# Reading a Nanobody Interface on a DUF4224 Domain, Swap by Swap

The target is a DUF4224 domain-containing protein from Pseudomonadaceae, and the binder is a nanobody. Residues are numbered sequentially along each chain.

Target sequence: MMLLTPEEVADLTGYRKHSAQIRWLDAQQIPYLVGGDGRAKVLRAPLIERLGGSYAQLSTEQEPQLRLDRVQPSKR

Starting nanobody sequence: EVQLVESGGGVVQPGGSLRLSCVASRIPVSKLIVAWYRQTPGNQRDWLATIAGRGFKLYADSVKGRFTVSRDNAKNTVYLQMNSLRPEDTALYYCRDVDRDYWGQGTLVTVSS

Computed backbone of the complex, before any changes:
Amino acid sequence: MMLLTPEEVADLTGYRKHSAQIRWLDAQQIPYLVGGDGRAKVLRAPLIERLGGSYAQLSTEQEPQLRLDRVQPSKR
Amino acid sequence: EVQLVESGGGVVQPGGSLRLSCVASRIPVSKLIVAWYRQTPGNQRDWLATIAGRGFKLYADSVKGRFTVSRDNAKNTVYLQMNSLRPEDTALYYCRDVDRDYWGQGTLVTVSS
């Protein structure tokens, strides 16, 4: 399972403070986990689907079980 | 009631470049999740790129390195810069507000010699 880098989380949220990042992710209804260090860990696959993309279209090096037949371009 | 209008499509030679625009109204583009798609006749729409948040960007592998999504908040516009165009890039291109599931009308890109 691949997570966003800290720089990617900063680019996504626009904040460098972890608590501000978490508040922003909550407000945008973006899934994340809180690590033992108190930092938001944003899962790449759910984020991609949330953002209108397809995880299967990102890399042949990604997990094969997230194949195109299981990923819909838009759920809503 | 967001509205999105695509423009910038046209005819271009292989290897050429083209920049598409997606102008939003009623809602600042900085608050939108904007994605680009393209569609050829008889096929489903293919996702190309998304811009969200403070400039977070995603690209489908098929266009990574050739296409760049960007945003100008002052003009309330999202751009898709397309470089090294190929005949297989010929399609109708759409921008979409992902959260509201609102689509623009599309702009046609034809890559042909």

Everything below is computed, not measured: the structures are models, and each outcome comes from a structure prediction model's scoring of the interface, not from a laboratory assay.

## Where CDR2 and CDR3 meet the target

The first design is L58V + R96H. In the starting nanobody, L58 lies in CDR2 and packs against target I48. R96, in CDR3, makes only a slight contact with target G52. The first swap trims a greasy side chain, and the second replaces a long, charged one with a smaller ring.

The design ranks level with the parent, so the starting nanobody stays the parent. V58 still covers target I48 and also reaches target L58, while H96 has no lasting contact. Valine is probably greasy enough to stand in for leucine here.

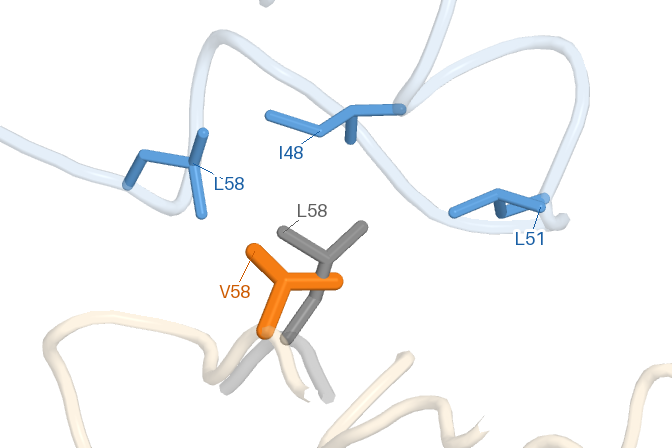
L58V in CDR2, drawn with target residues I48, L51 and L58; the old side chain is gray, the new one orange and the target's residues blue. These views use one predicted model apiece and draw its polar contacts as dashes; the text goes by what most predictions agree on, which may be fewer bonds.

The next design is A52V + D99K. A52, in CDR2, just grazes target L51. D99, in CDR3, forms a salt bridge with target R50, which the second swap gives up by reversing the charge.

This design ranks higher and becomes the new parent. V52 now packs against target W24 and L51, while K99 makes only a light contact with target Q28. The larger greasy side chain at 52 may outweigh the lost salt bridge, but the two swaps came together and their shares cannot be separated.

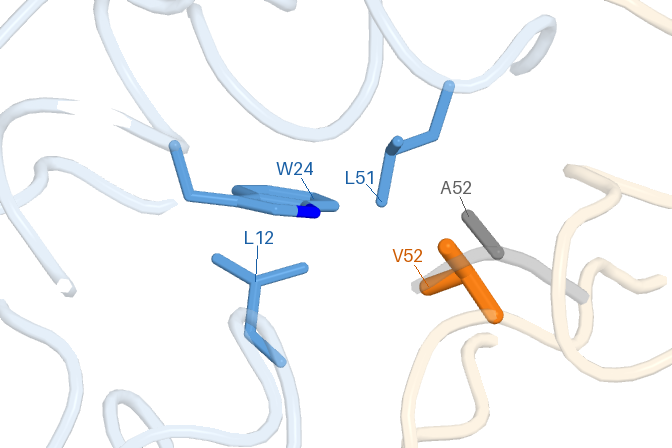
A52V in CDR2, drawn with target residues L12, W24 and L51.

## CDR1 and CDR2 around L51

I33L + D101N touches two loops. I33, in CDR1, packs against target L51. D101, in CDR3, has no lasting contact with the target. Both swaps are mild: one greasy residue for another of the same size, and an acid for its neutral relative.

The design comes out behind in the prediction, and the parent is kept. The model no longer places the binder with confidence, so there are no new contacts to compare, and nothing in the old ones explains why such mild swaps should hurt.

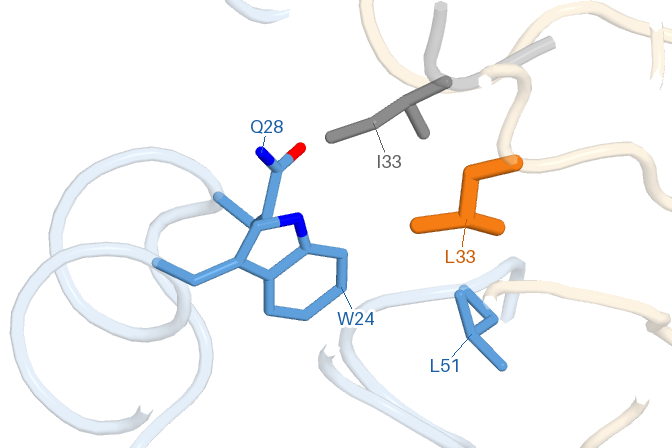
I33L in CDR1, drawn with target residues W24, Q28 and L51.

T50M + V52W alters two CDR2 positions. The side chain of T50 hydrogen-bonds to the backbone of target L51 and also packs on that residue. V52 rests against target W24 and L51. Both new side chains are larger, and methionine lacks threonine's hydroxyl group.

The predicted affinity is far lower, and the parent stands. No trustworthy placement comes out of the model. Methionine cannot replace threonine's hydrogen bond, which may be part of the trouble, though the bulk of W52 could equally be to blame.

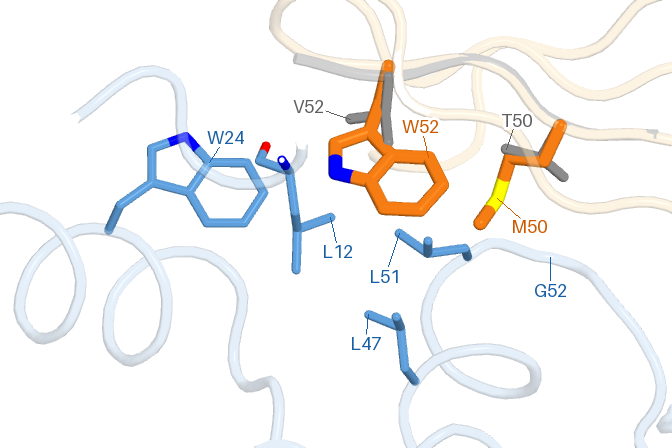
V52W and T50M laid onto the earlier design's pose, drawn with target residues L12, W24, L47, L51 and G52.

L58A is a single swap. In the current parent, L58 packs against both target I48 and L51, and alanine removes most of that side chain.

The outcome is a tie, and the parent keeps its leucine. A58 makes just a faint contact with target I48. Since so much greasy surface can go at so little predicted cost, L58 probably contributes little in this parent.

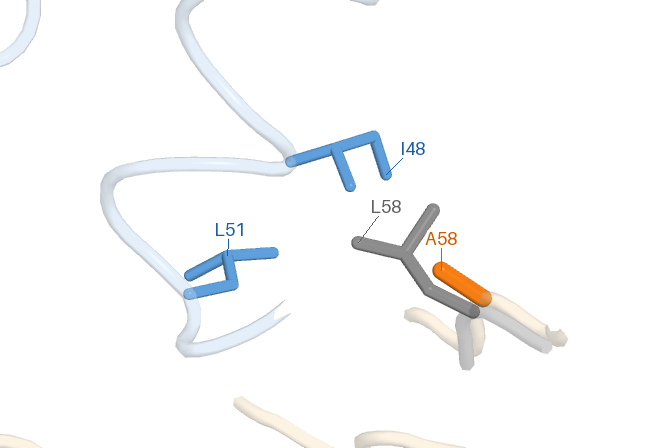
L58A in CDR2, drawn with target residues I48 and L51.

## The patch under F56

G53F + F56V moves an aromatic ring, in effect, from one CDR2 position to another. G53 only brushes target D11 and L12. F56 has the broadest contact in the parent, packing on target L4, E8, D11, L12, L47 and L51.

The design falls far behind in the prediction and is set aside. The binder's placement becomes uncertain. Valine offers much less surface than phenylalanine, a plausible reason for the drop, but the new ring at 53 may share the blame.

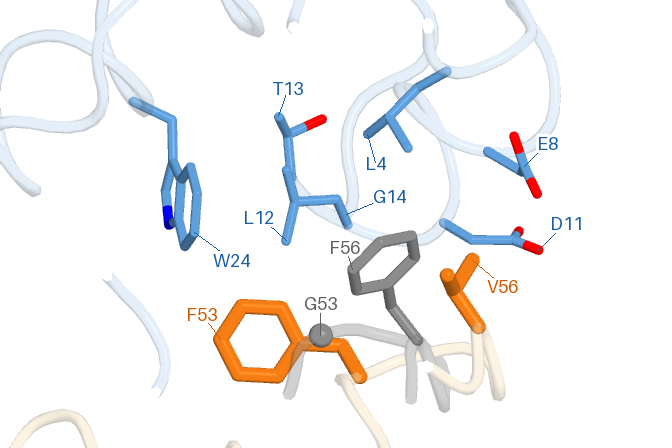
F56V and G53F in CDR2, drawn with target residues L4, E8, D11, L12, T13, G14 and W24.

L58F + D101E returns to position 58, where leucine packs on target I48 and L51, and to D101, which still has no lasting contact. The first swap enlarges a greasy side chain, and the second lengthens an acidic one without changing its charge.

This pair ranks lower, so the parent does not change. F58 covers the same two target residues as before, and E101 still contacts nothing steadily. The binder shifts on the target, however, and F56 loses its packing on target L51. The larger ring at 58 may cause that shift, though the pairing leaves this open.

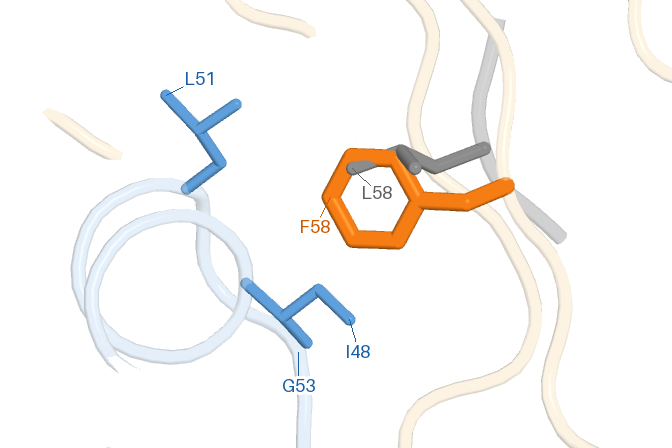
L58F in CDR2, drawn with target residues I48, L51 and G53.

V52F + R96Y places two aromatic residues. V52 packs on target W24 and L51, and R96 lightly contacts target G52.

The combination is expected to hurt badly, and the parent is retained. The model finds no reliable placement. Phenylalanine, like the tryptophan modelled earlier at 52, is much bulkier than valine, and size may be the difficulty; R96Y remains a possible contributor.

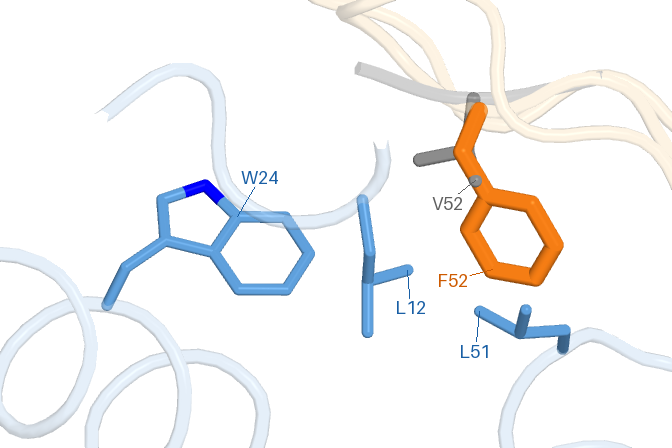
V52F laid onto the earlier design's pose, drawn with target residues L12, W24 and L51.

F56N + V98W changes CDR2 and CDR3 together. F56 spans its six target residues, four of them leucines, and V98 packs on target L51 and G52. One swap puts a polar side chain where a ring was; the other puts a large ring where a small greasy residue was.

The predicted affinity drops steeply, and the parent remains. Once again the placement is not dependable. Asparagine is polar and a poor match for leucines, which fits the result, but the effect of W98 is not isolated.

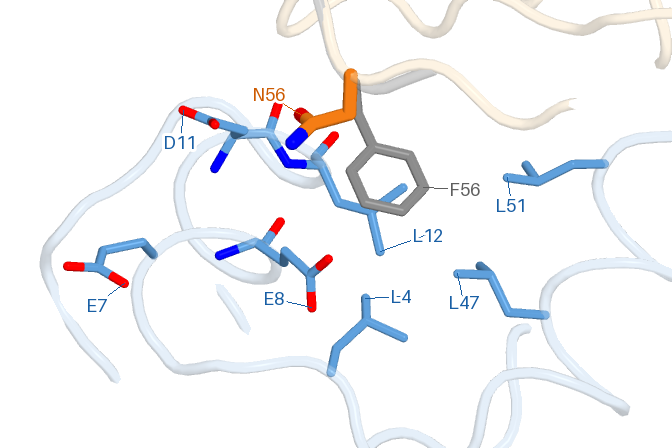
F56N laid onto the earlier design's pose, drawn with target residues L4, E7, E8, D11, L12, L47 and L51.

## The D11–G14 stretch and the base of CDR1

R54Y + R96Y removes two positive charges. R54, in CDR2, shares a backbone-to-backbone hydrogen bond with target D11 and packs on target D11 and G14, with its charge close to that of target R16. R96 has its slight contact with target G52.

The design ranks far lower, leaving the parent in place. The model is unsure where the binder sits, and the old contacts do not show which tyrosine does the damage.

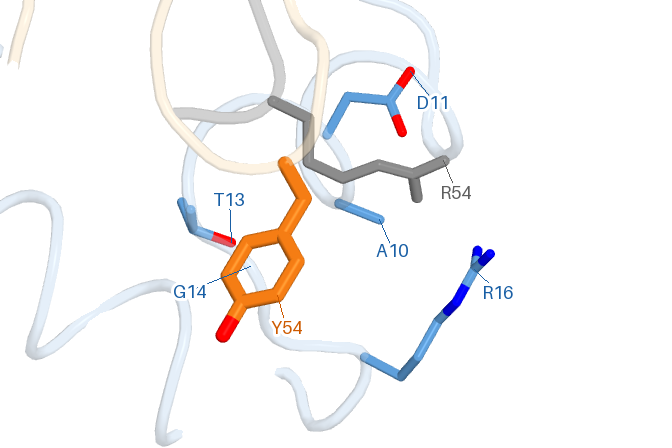
R54Y in CDR2, drawn with target residues A10, D11, T13, G14 and R16.

A35S + F56V pairs a small CDR1 swap with another change at F56. A35 barely reaches target L51, and serine adds only a hydroxyl group. F56 still packs across target L4, E8, D11, L12, L47 and L51.

It comes out far behind, and the parent carries on. The placement is lost here too. The smaller valine again looks like the likelier cause, although A35S cannot be cleared.

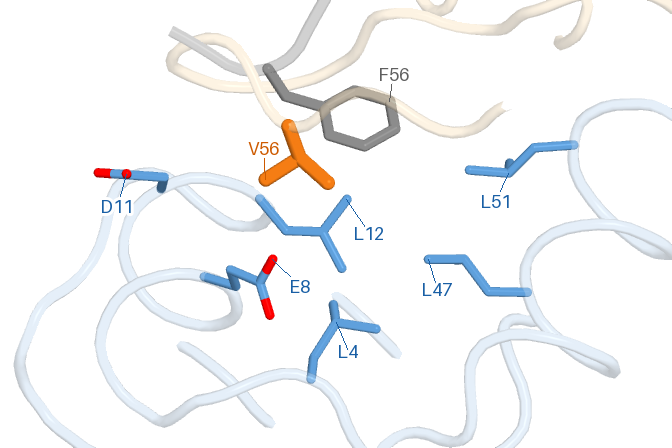
F56V in CDR2, drawn with target residues L4, E8, D11, L12, L47 and L51.

I33T + A35N makes CDR1 more polar at two positions. I33 packs on target L51, and A35 touches the same residue lightly.

The pair is expected to hurt severely, and neither swap is carried forward. No confident placement results. Polar side chains are a poor exchange for greasy ones facing a leucine, which may explain the loss, without saying which swap matters more.

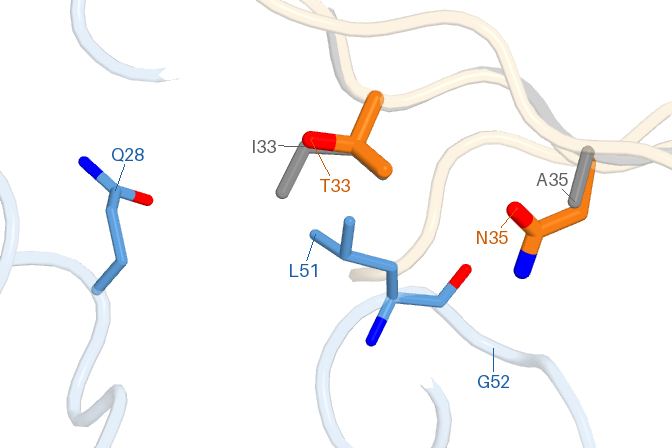
I33T and A35N laid onto the earlier design's pose, drawn with target residues Q28, L51 and G52.

## CDR3 beside Q28

K99Y is made alone. K99 touches target Q28 only lightly, and the swap trades a flexible positive charge for an aromatic ring.

It ranks lower, so K99 stays in the parent. Y99 lightly contacts target A27, Q28 and R50, more residues than lysine did, and the binder shifts. The contacts do not explain the lower rank; they show only that touching more residues does not guarantee a better prediction.

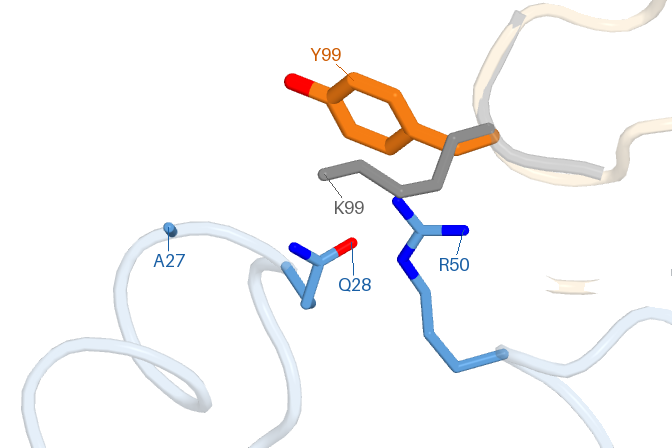
K99Y in CDR3, with the old binder laid onto the new pose and target residues A27, Q28 and R50 drawn.

V52A + K99L shrinks one side chain and removes the charge from another. V52 packs on target W24 and L51, and K99 has its light contact with target Q28.

The design comes out behind, and the parent holds. A52 only skims target D11 and L12, L99 packs on target Q28, and the binder moves. Alanine's smaller greasy surface may account for the loss, but K99L changed at the same time.

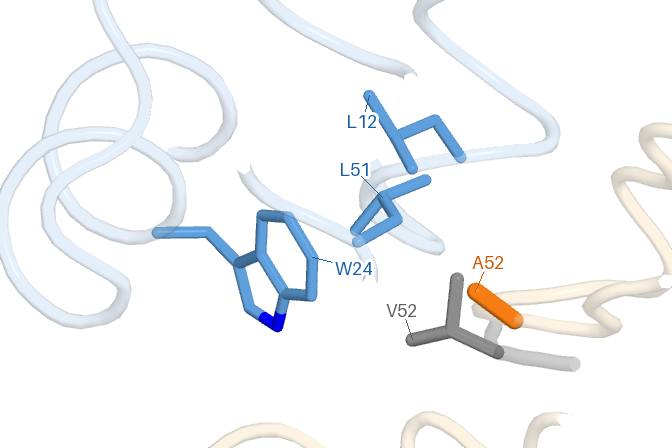
V52A in CDR2, drawn with target residues L12, W24 and L51.

## CDR2 between D11 and L47

R54K keeps the positive charge at position 54. R54 has its backbone-to-backbone hydrogen bond with target D11, packs on target D11 and G14, and lies near the like charge of target R16.

There is no real change in rank, and the parent keeps R54. K54 retains the backbone hydrogen bond and the packing on target G14. One positively charged side chain probably does much the same job as another here.

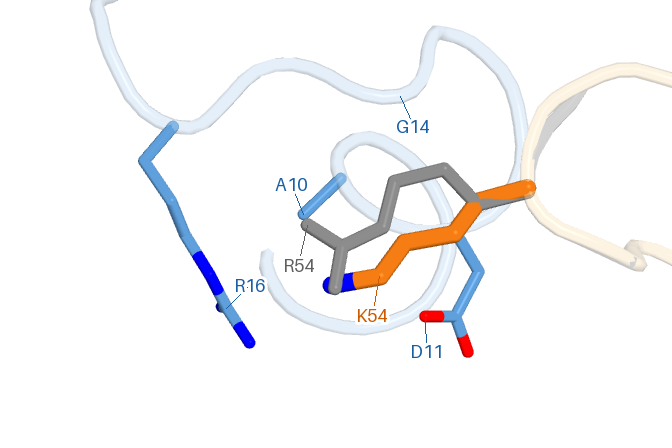
R54K in CDR2, with the old binder laid onto the new pose and target residues A10, D11, G14 and R16 drawn.

F56S changes position 56 with nothing else altered. The ring's contacts with target L4, E8, D11, L12, L47 and L51 are all at stake, and serine is small and polar.

The predicted affinity is far lower, and F56 stays. The binder's placement can no longer be trusted. With no partner swap to share the blame, the loss belongs to this position, and serine probably lacks the greasy surface needed.

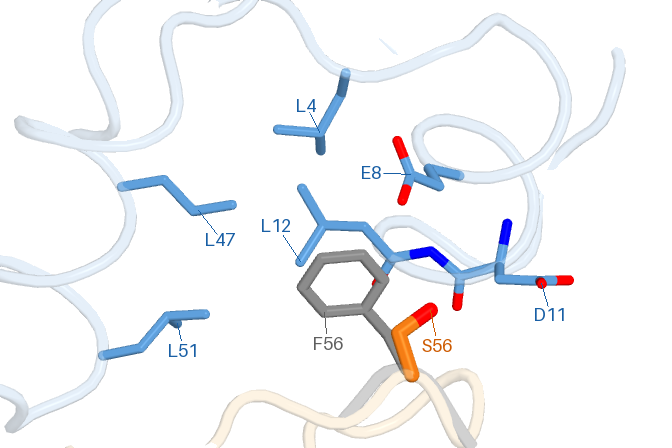
F56S laid onto the earlier design's pose, drawn with target residues L4, E8, D11, L12, L47 and L51.

R54S is another single swap. The arginine contacts are those already described: the backbone hydrogen bond with target D11, packing on D11 and G14, and a like charge near target R16. Serine is short and uncharged.

This design ranks higher and becomes the parent. The side chain of S54 hydrogen-bonds to the backbone of target D11 and L12, while F56 gives up its packing on target L47. Removing a positive charge from near R16 may help, as may the new hydrogen bonds.

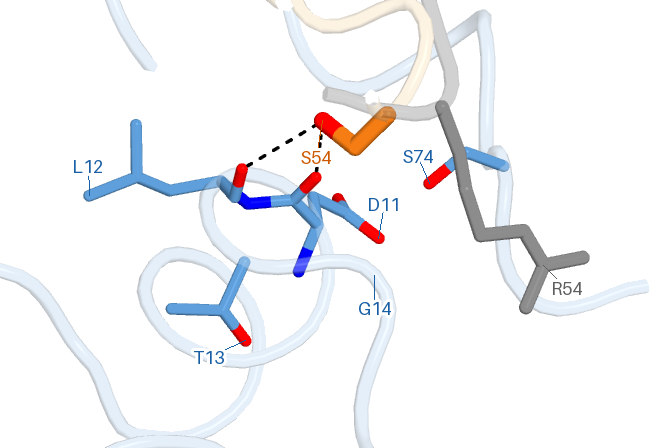
R54S in CDR2, with the old binder laid onto the new pose and target residues D11, L12, T13, G14 and S74 drawn.

## CDR1 and CDR2 across the helices

I33W + L58I joins a large change to a small one. I33 packs on target L51, and L58 on target I48 and L51. Tryptophan adds a broad aromatic surface, while isoleucine only reshapes a greasy side chain.

The pair comes out ahead and is the new parent. W33 packs on target W24, Q28, R50 and L51, and I58 on target I48. The binder shifts: W47 gains target I48 but loses Q57 and L58, F56 regains L47, and V52 no longer packs on W24. W33's larger surface is the likelier source of the gain, since trimming position 58 made little difference earlier, but the swaps were not separated.

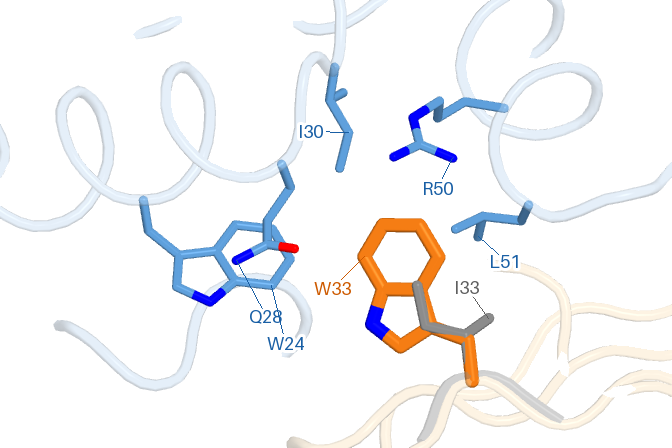
I33W in CDR1, with the old binder laid onto the new pose and target residues W24, Q28, I30, R50 and L51 drawn.

T50I + F56I puts isoleucine at two CDR2 positions. T50's side chain hydrogen-bonds to the backbone of target L51 and packs on it. F56 now packs on target E8, D11, L12 and L47.

The design ranks far lower, and the parent is unchanged. The model gives no dependable placement. Isoleucine has neither threonine's hydroxyl group nor phenylalanine's ring, and either lack could contribute.

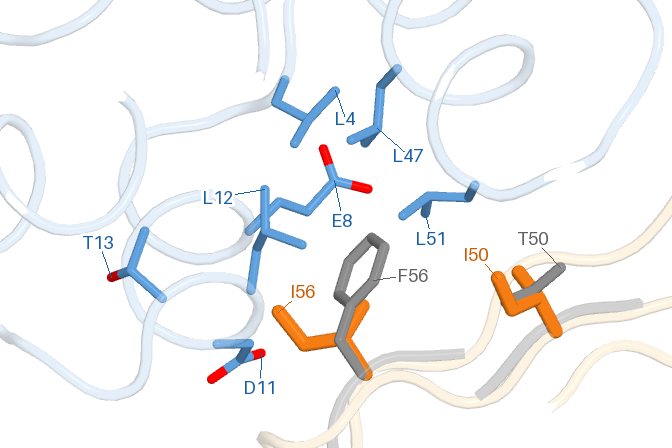
F56I and T50I laid onto the earlier design's pose, drawn with target residues L4, E8, D11, L12, T13, L47 and L51.

## The assembled interface

The overall best is the design carrying I33W, A52V, R54S, L58I and D99K. It ranks far higher than the starting nanobody, and the model places it with confidence. In this final model, K99 hydrogen-bonds to target Q28.

Final nanobody sequence: EVQLVESGGGVVQPGGSLRLSCVASRIPVSKLWVAWYRQTPGNQRDWLATIVGSGFKIYADSVKGRFTVSRDNAKNTVYLQMNSLRPEDTALYYCRDVKRDYWGQGTLVTVSS

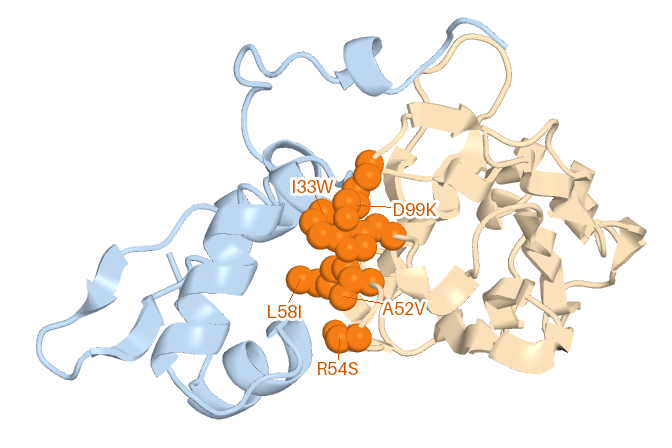
The whole final complex, with the target in pale blue, the binder in pale orange and the side chains that differ from the start as orange spheres.

## What this target wants from a binder

The predictions favor a greasy, well-fitted CDR2 with a few polar contacts at its edges. Position 56 is the clearest case. It needs phenylalanine, packed against the target's E8, D11, L12 and L47. Serine alone is enough to cause a large predicted loss, and every design with valine, asparagine or isoleucine there also falls far behind, though each of those had a partner swap.

Position 52 appears to suit a mid-sized greasy residue. Valine arrived in a better design, alanine returned in a worse one, and phenylalanine and tryptophan appeared in much worse ones. All four results come from pairs, so this is a trend rather than proof. At position 50, keeping threonine is the cautious choice: its side chain bonds to the backbone of target L51, and both designs without it fare far worse, again alongside other swaps.

Position 54, beside target D11 and L12, favors small, polar serine over arginine, a result from a single swap. Lysine merely matches arginine, and tyrosine was seen only in a poor pair. At position 33, tryptophan gives broad contact with W24, Q28, R50 and L51, whereas the designs with leucine or threonine rank lower; none of these was modelled alone.

Position 58 is more forgiving. Valine, in a pair, and alanine, alone, roughly match leucine, and isoleucine sits in the best design, but phenylalanine came with a shifted pose and a lower rank. At position 99, lysine is preferred to tyrosine in a direct comparison, while its advantage over aspartate or leucine is less certain.

The main things to avoid are losing the ring at 56, crowding position 52 with large aromatics, and judging a swap by its number of contacts alone.